# Minibinder mutations against a Paracoccus response regulator

The target is a response regulator from Paracoccus, possibly a single domain of it.

Target sequence: MMYRIMIVEDEYWTAMHLANEARDRRAIVLGPISSIEKAVKFLEGPEPPDVAILDIQLRFDEVFPLADMMREARIPFIFATGYEPEDLPERFSDVPHFVKPFMGGECIEAVLDLAAAKRAAE

Starting binder sequence: MSEAVKEFMRLAEELGFEYVEDPELNEVYGSPHYLYERKTKNKSLAVIYDEKHDLVDVELATSKGYMKIASGKIKKAMKIAEEAIKKIEAE

Backbone model:
Amino acid sequence: MMYRIMIVEDEYWTAMHLANEARDRRAIVLGPISSIEKAVKFLEGPEPPDVAILDIQLRFDEVFPLADMMREARIPFIFATGYEPEDLPERFSDVPHFVKPFMGGECIEAVLDLAAAKRAAE
Amino acid sequence: MSEAVKEFMRLAEELGFEYVEDPELNEVYGSPHYLYERKTKNKSLAVIYDEKHDLVDVELATSKGYMKIASGKIKKAMKIAEEAIKKIEAE
């Protein structure tokens, strides 16, 4: 069973590492992408993601409106970022996050667990 | 090729970075980027030039993962990359 993971990240090595770890686990990678506009196109497209990994610190975009859209669409996600947990808006305090530097395998396993849990509840 | 891109490439080559041709790079960013990499036994550095915004990112890879350690104009960021090389080589 294949899950579709959207990766929104503008740090190149981190983005490619996450993509490779996802592919090694037989997931379909949407991205990696660094722009909210492209992420929204995936969400509005015919095959949306099952789950996403979102970088809070995109240089030229703000990720929190995208996270709000994904929550409204009931697509689970996690944050991969350099932020400390207390720096996140309170409405996202229940969202798992990984503080850089982290090993991408652990992050991908966490996001796949979210996708599997959602599918089991459907 | 702009004069800024040429300056970035010259500085990267002087510091021992090697150009990396990656067809996915510009798709990730949506604009022209230039990637140089310098590997050591246990750590690696990348310098990535964003031509559109005239910014260089310095990224570090270690056994614990990946992180951006600097972002700035060419000369300032490349000086930080040089200092990072010296710290790694002193280890």

All structures and binding effects described here are computed, not measured.

## Mutant 1

p.Asp50Asn/p.Glu59Leu/p.Tyr66His scores below the starting design, which is kept. The mutant cannot be placed reliably on the target, so its contacts are unknown. Originally, binder Asp50 forms a salt bridge with target Arg59, binder Glu59 hydrogen-bonds to the backbone of target Tyr12 and Trp13, and binder Tyr66 rests against target Trp13 and His17. Disturbing any of these could be costly.

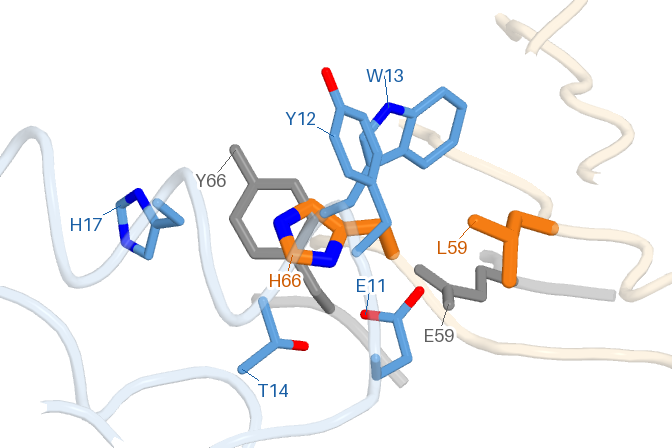
p.Tyr66His and p.Glu59Leu near target Glu11, Trp13 and His17, with old side chains gray, new ones orange and target residues blue. In every panel, a dashed line is a polar contact in that particular model; the discussion ignores those that don't recur across predictions.

## Mutant 2

With p.Tyr66Phe/p.Met67Leu, the modelled interaction gets stronger, and both mutations are carried forward. On the binder's fourth strand, Phe66 keeps target Trp13 and His17 and adds Thr14, while Leu67 takes over methionine's contact with target Pro101. Dropping the hydroxyl may let the ring settle closer, though leucine could also contribute.

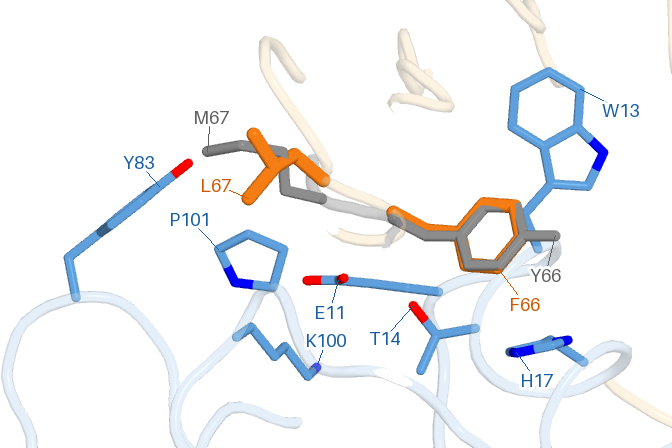
p.Tyr66Phe and p.Met67Leu beside target Trp13, Thr14, His17 and Pro101.

## Mutant 3

p.Asn26Ser/p.Val28Phe/p.Lys73Pro is predicted to be advantageous and becomes the best design so far. In the binder's second helix, Val28 packed against target Pro32, whereas Phe28 spreads across target Asp10, Tyr12, Ala15, Met16, Pro32 and Ser34, retaining a backbone hydrogen bond to Ser34. Covering this partly nonpolar patch is the likeliest benefit, since binder positions 26 and 73 make no lasting contact.

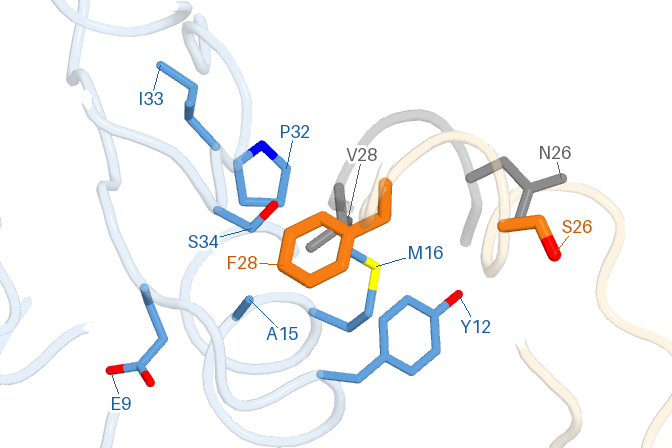
p.Val28Phe and p.Asn26Ser with target Tyr12, Ala15, Met16, Pro32 and Ser34.

## Mutant 4

p.Leu45Ala/p.Lys68Leu is predicted to destabilize the complex and is dropped. Binder Leu68 still touches target Glu11 and removes a positive charge near target Arg59, while binder position 45 only grazes target Trp13 either way. However, the binder loses Asp50's salt bridge and Leu67's contact with target Pro101, suggesting a shift in its seating.

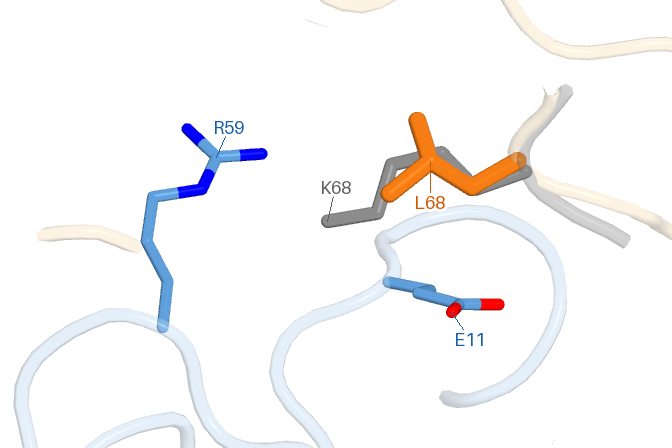
p.Lys68Leu beside target Glu11 and Arg59.

## Mutant 5

The modelled interaction gets weaker with p.Glu37Lys/p.Lys64Arg. Binder Lys37 lies against target Trp13 as glutamate did, and the loop residue Arg64 firms up a marginal contact with target Pro101. Binder Lys68 gains a salt bridge to target Glu11, but that apparently cannot offset losing binder Asp50's salt bridge and Ala61's contact with target Trp13.

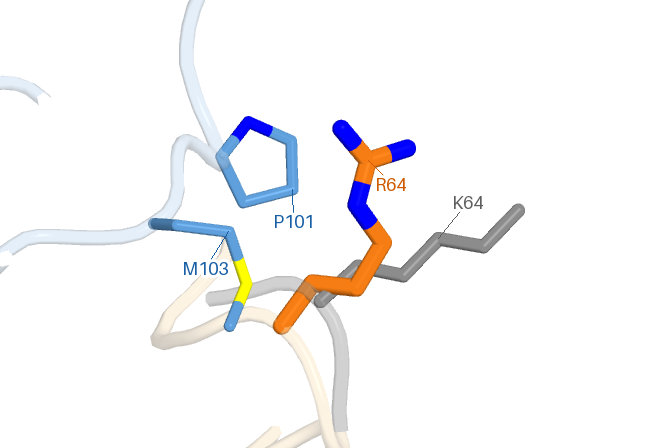
p.Lys64Arg near target Pro101 and Met103.

## Mutant 6

p.Tyr29Phe/p.Phe66Tyr is predicted to be tolerated, with essentially no change, and is not adopted. In the binder's second helix, Phe29 stays on target Tyr12 but gives up tyrosine's hydrogen bonds to the target backbone and its contacts with Asp10 and Ser34. Binder Tyr66 loses target Thr14. Either these contacts matter little or the two mutations offset each other.

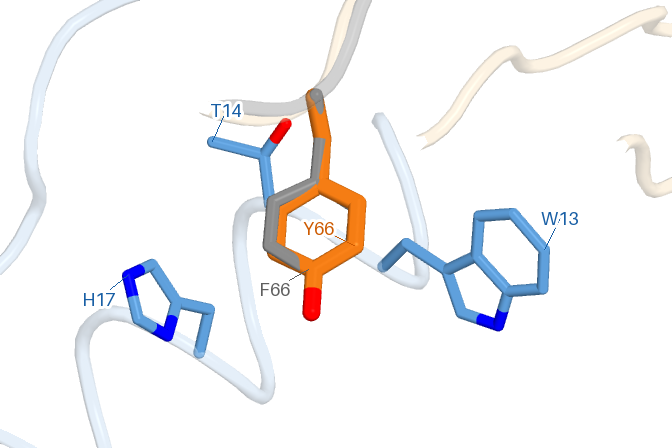
p.Phe66Tyr beside target Trp13, Thr14 and His17.

## Mutant 7

p.Leu45Tyr/p.Asp50Glu/p.Glu59Met/p.Phe66Tyr scores below the best design so far. Binder Glu50 preserves the salt bridge to target Arg59, and Tyr45 makes no stable contact. On the binder's third strand, Met59 touches target Trp13 but cannot replace glutamate's hydrogen bond to its backbone, a plausible cost. Binder Tyr66 also loses target Thr14 and His17.

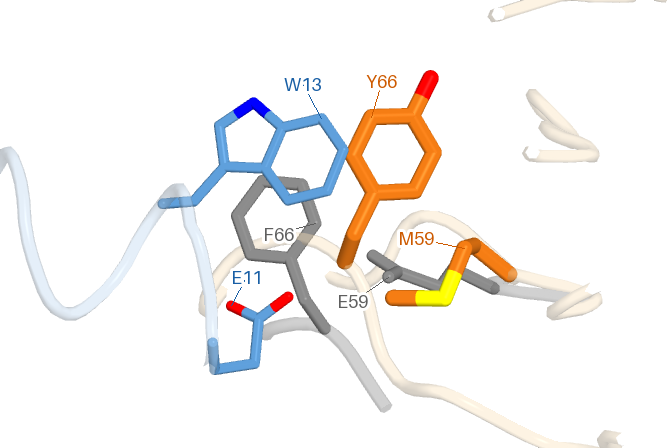
p.Phe66Tyr and p.Glu59Met near target Glu11 and Trp13, with the old binder laid onto the new pose.

## Mutant 8

p.Asp22Glu/p.Ala61Met is predicted to be damaging. In a binder loop, Glu22 maintains aspartate's hydrogen bond and packing with target Tyr12. Binder Met61, although larger, loses the contact alanine made with target Trp13, so this strand position may have little room for a long side chain.

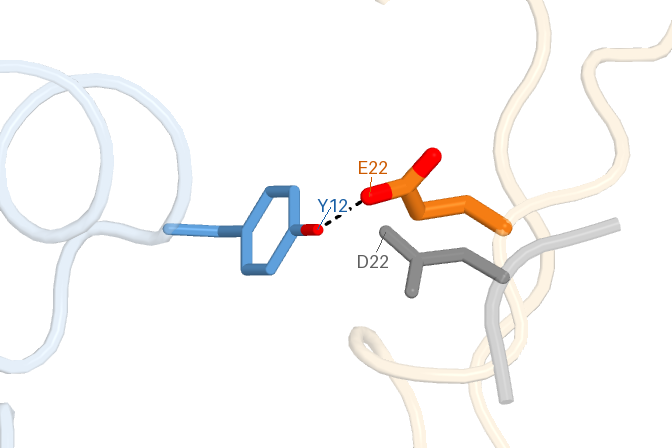
p.Asp22Glu beside target Tyr12.

## Mutant 9

p.Phe28Ile/p.Tyr29Val/p.Ser44Leu/p.Lys64Glu scores far below the best design so far. No dependable binding arrangement emerges. The binder gives up two rings that covered target Tyr12 and its surroundings, and Leu44 adds bulk where serine met target Trp13. Both seem likelier causes than the change at the lightly engaged binder position 64.

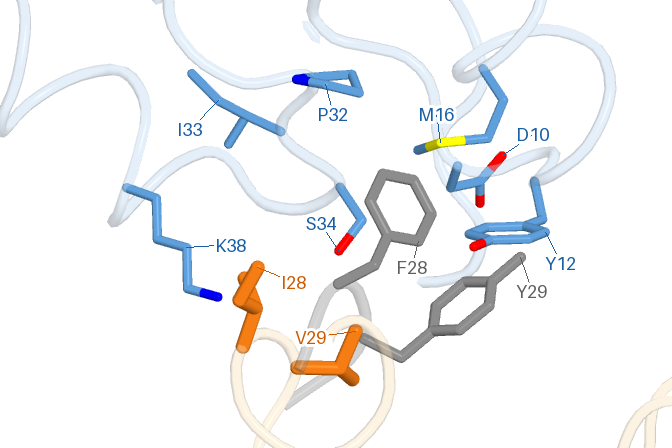
p.Phe28Ile and p.Tyr29Val near target Asp10, Tyr12, Met16 and Pro32, with the mutant laid onto the earlier design's pose.

## Mutant 10

p.Glu27Lys/p.Tyr29Phe is predicted to stabilize the complex, and both mutations are kept. Binder Glu27 only brushed target Lys38, and Lys27 has no persistent partner. Binder Phe29 again retains just target Tyr12. The contacts do not explain the gain, but they suggest that the tyrosine's hydrogen bonds are dispensable.

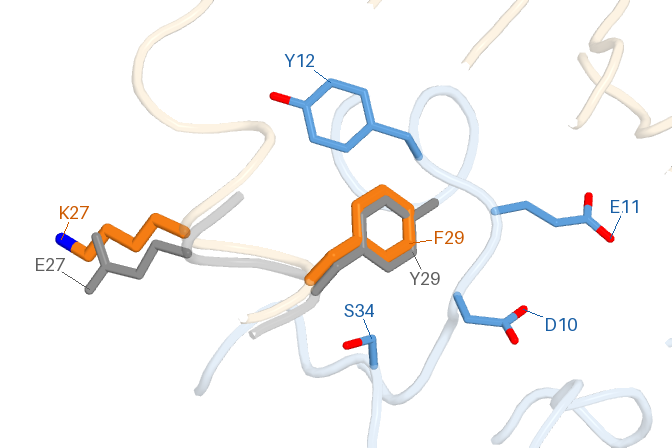
p.Tyr29Phe and p.Glu27Lys with target Asp10, Tyr12 and Ser34.

## Mutant 11

p.Ser44His/p.Ala46Phe/p.Leu67Ala weakens the modelled interaction. On the binder's second strand, Phe46 still touches target Trp13, but His44 does not, and Ala67 scarcely reaches target Pro101. Binder Glu59 also loses its hydrogen bond to the backbone of target Tyr12. The larger side chains may displace target Trp13 from its seat.

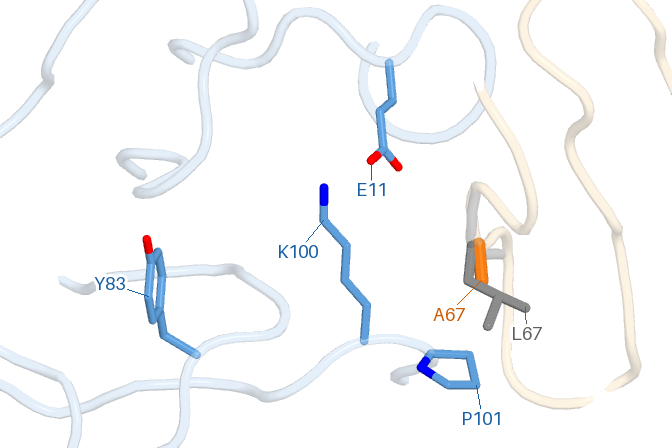
p.Leu67Ala near target Glu11, Lys100 and Pro101.

## Mutant 12

p.Leu45Lys/p.Lys64Arg/p.Phe66His/p.Lys68Glu is predicted to be severely damaging. Binder Glu68 turns a like-charge encounter with target Arg59 into a salt bridge, but His66 loses target His17, and neither Lys45 nor Arg64 holds a contact. Target Trp13 also leaves binder Glu37, Ser44 and Ala46, which probably outweighs the new charge pair.

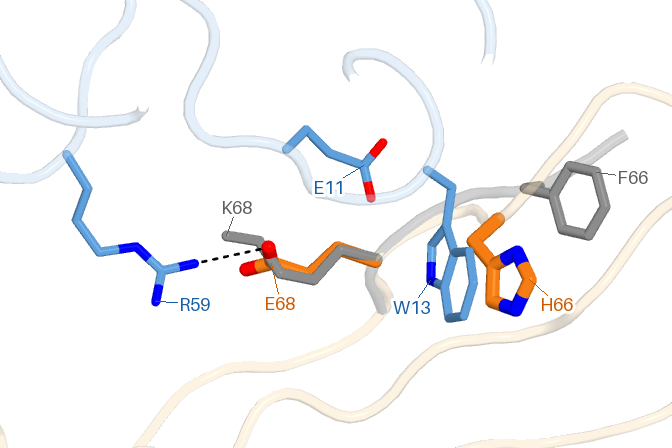
p.Phe66His and p.Lys68Glu near target Glu11, Trp13 and Arg59, with the old binder laid onto the new pose.

## Mutant 13

With p.Phe28Leu/p.Ala61Leu, the modelled interaction gets much weaker. Binder Leu28 keeps target Ala15, Met16, Pro32 and Ser34 and adds Ile33, but loses Asp10 and Tyr12. Binder Leu61 still touches target Trp13. Leucine may span the patch less well than a flat ring, crowd the tryptophan, or both.

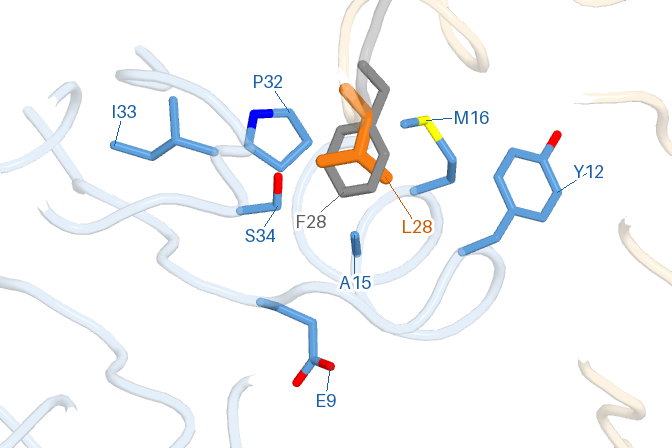
p.Phe28Leu among target Tyr12, Ala15, Met16, Pro32 and Ile33.

## Mutant 14

p.Phe28His/p.Leu55Glu is predicted to destabilize the complex greatly. Binder His28 hydrogen-bonds to the backbone of target Glu9 and Pro32 but no longer packs against Asp10 or Ala15. On the binder's third strand, Glu55 replaces leucine's packing against target Arg59 with a salt bridge. Polar groups pay to shed water, so these bonds may not repay the lost nonpolar contact.

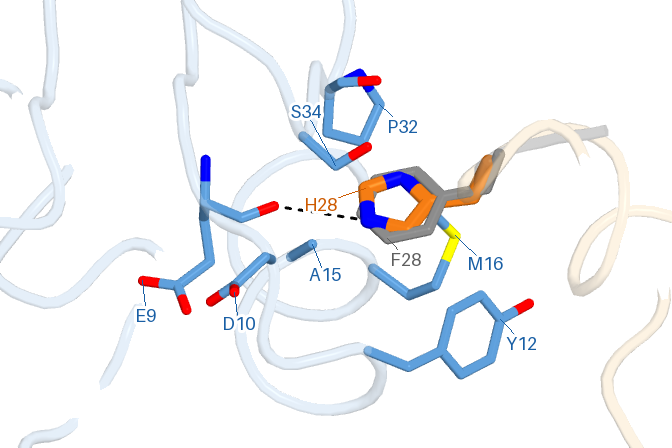
p.Phe28His among target Glu9, Tyr12, Met16 and Pro32.

## Mutant 15

p.Glu59Ser/p.Leu60Val scores below the best design so far. Binder Ser59 appears too short to hydrogen-bond to the backbone of target Tyr12 and Trp13, and Val60 loses leucine's faint contact with that tryptophan. Binder Glu37, Ser44 and Ala61 lose it too, suggesting that the glutamate helps hold it in place.

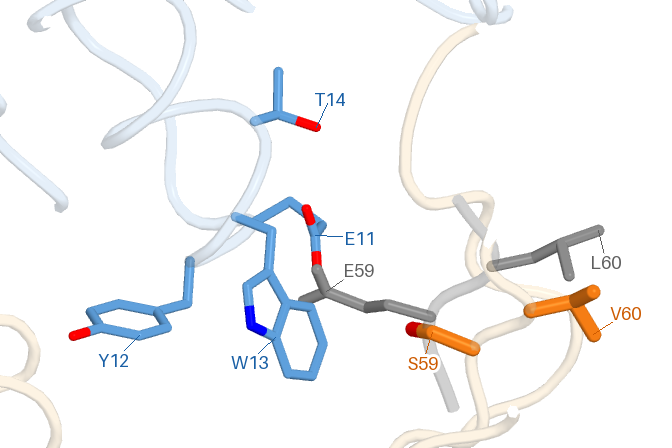
p.Glu59Ser and p.Leu60Val beside target Glu11, Tyr12 and Trp13.

## Mutant 16

p.Phe66Tyr/p.Leu67Tyr/p.Gly72Tyr makes the modelled interaction far weaker. Binder Tyr66 keeps target Trp13 and His17, Tyr67 keeps target Pro101, and position 72 remains out of contact. These unchanged partners leave the drop unexplained, although replacing a glycine with a bulky ring could strain the binder's fourth strand.

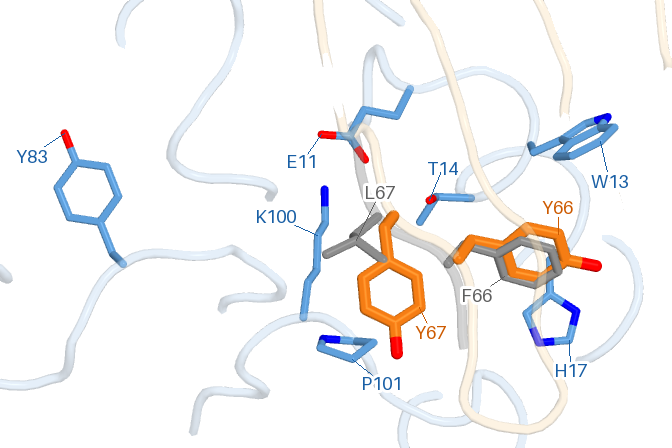
p.Phe66Tyr and p.Leu67Tyr near target Trp13, His17 and Pro101.

## Mutant 17

p.Ala46Val/p.Phe66Tyr is predicted to be very damaging. Binder Val46 keeps only a marginal contact with target Trp13, Ser44 loses it, and Tyr66 loses target His17. Binder Glu59 also forfeits its hydrogen bond to the backbone of target Tyr12. Since binder Tyr66 was tolerated in mutant 6, the branched valine is the stronger suspect.

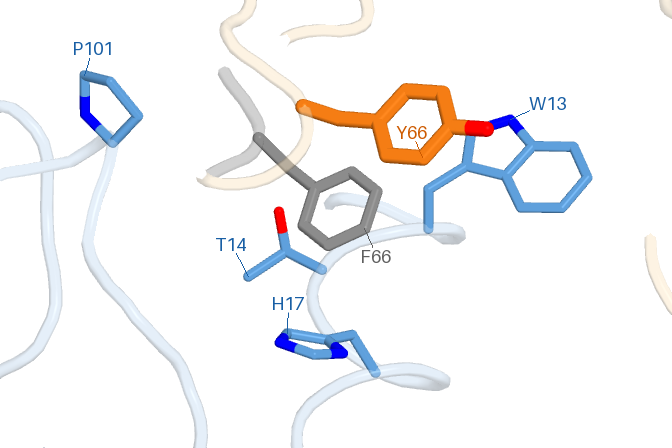
p.Phe66Tyr beside target Trp13, Thr14 and His17.

## Mutant 18

p.Glu24Lys/p.Leu35Met/p.His53Asn/p.Ser63Pro scores above the best design so far and replaces it. On the binder's first strand, Leu35 had no steady partner, whereas flexible Met35 reaches both target Tyr12 and Trp13. Binder Asn53 retains target Phe60, while Lys24 and Pro63 remain peripheral. Methionine offers the clearest explanation, though it is not tested alone.

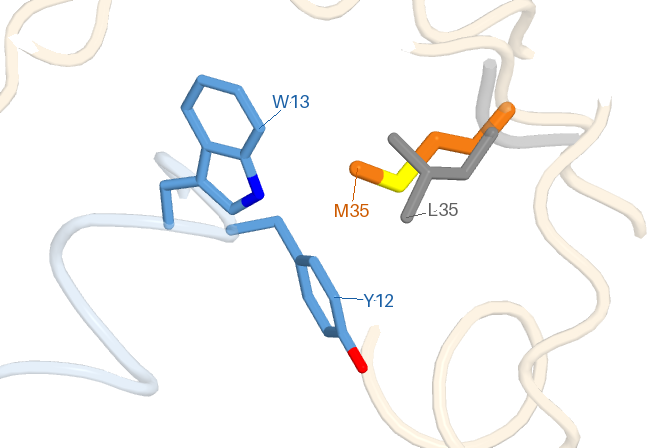
p.Leu35Met beside target Tyr12 and Trp13.

## Mutant 19

p.Leu25Met/p.Glu59Asn is predicted to destabilize the complex and is dropped. Binder Met25 covers target Tyr12 as leucine did. The shorter binder Asn59 hydrogen-bonds to target Glu11 instead of the backbone of Tyr12 and Trp13, probably a poor trade. Binder Met35 also loses target Tyr12, and Ser44 loses target Trp13.

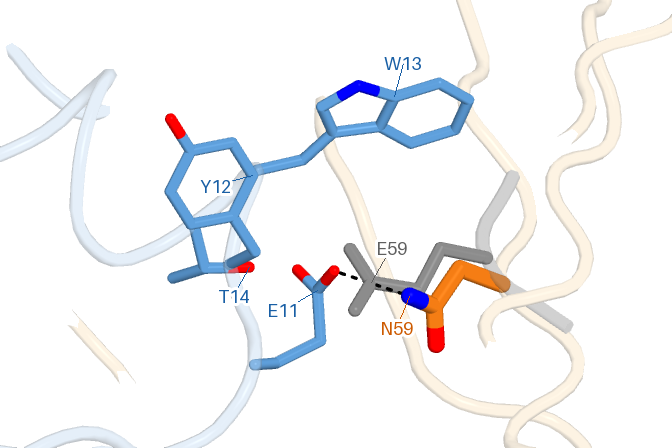
p.Glu59Asn near target Glu11, Tyr12 and Trp13.

## What the target wants from a binder

The best design overall is mutant 18, which also carries the mutations of mutants 2, 3 and 10. It scores far above the start, with a confidently predicted interface.

Final binder sequence: MSEAVKEFMRLAEELGFEYVEDPKLSKFFGSPHYMYERKTKNKSLAVIYDEKNDLVDVELATPKGFLKIASGPIKKAMKIAEEAIKKIEAE

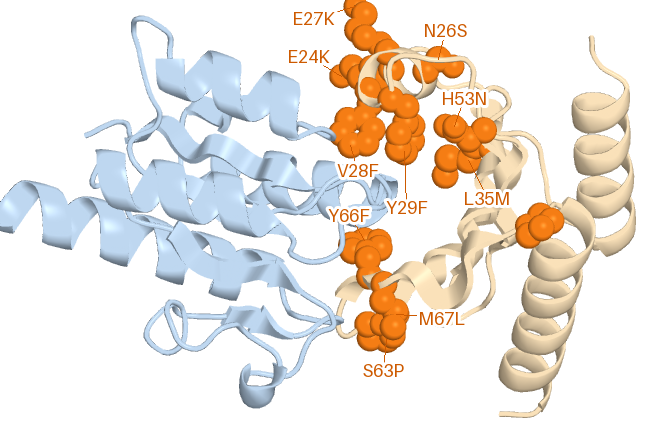
The final complex, with the target pale blue, the binder pale orange and side chains that differ from the start as orange spheres.

The predictions favor enclosing target Tyr12 and Trp13, though every preference is inferred from combined mutations. Around target Tyr12, they favor binder Phe28, which extends over the target's Ala15, Met16 and Pro32, supported by binder Leu25, Phe29 and a hydrogen bond from Asp22. Binder Met35 spans both target rings.

For target Trp13, they favor a seat of small side chains, binder Ser44, Ala46 and Ala61, with Glu37 and Phe66 alongside. Binder Glu59 appears to supply the right reach and chemistry to bond with the target backbone there. At the edges, binder Asp50 and Asp57 pair with target Arg59, binder Leu55 packs against it, and binder Leu67 covers target Pro101.

The predictions argue against replacing binder Phe28 or Glu59, enlarging the small residues under target Trp13, or trading established packing for an extra salt bridge.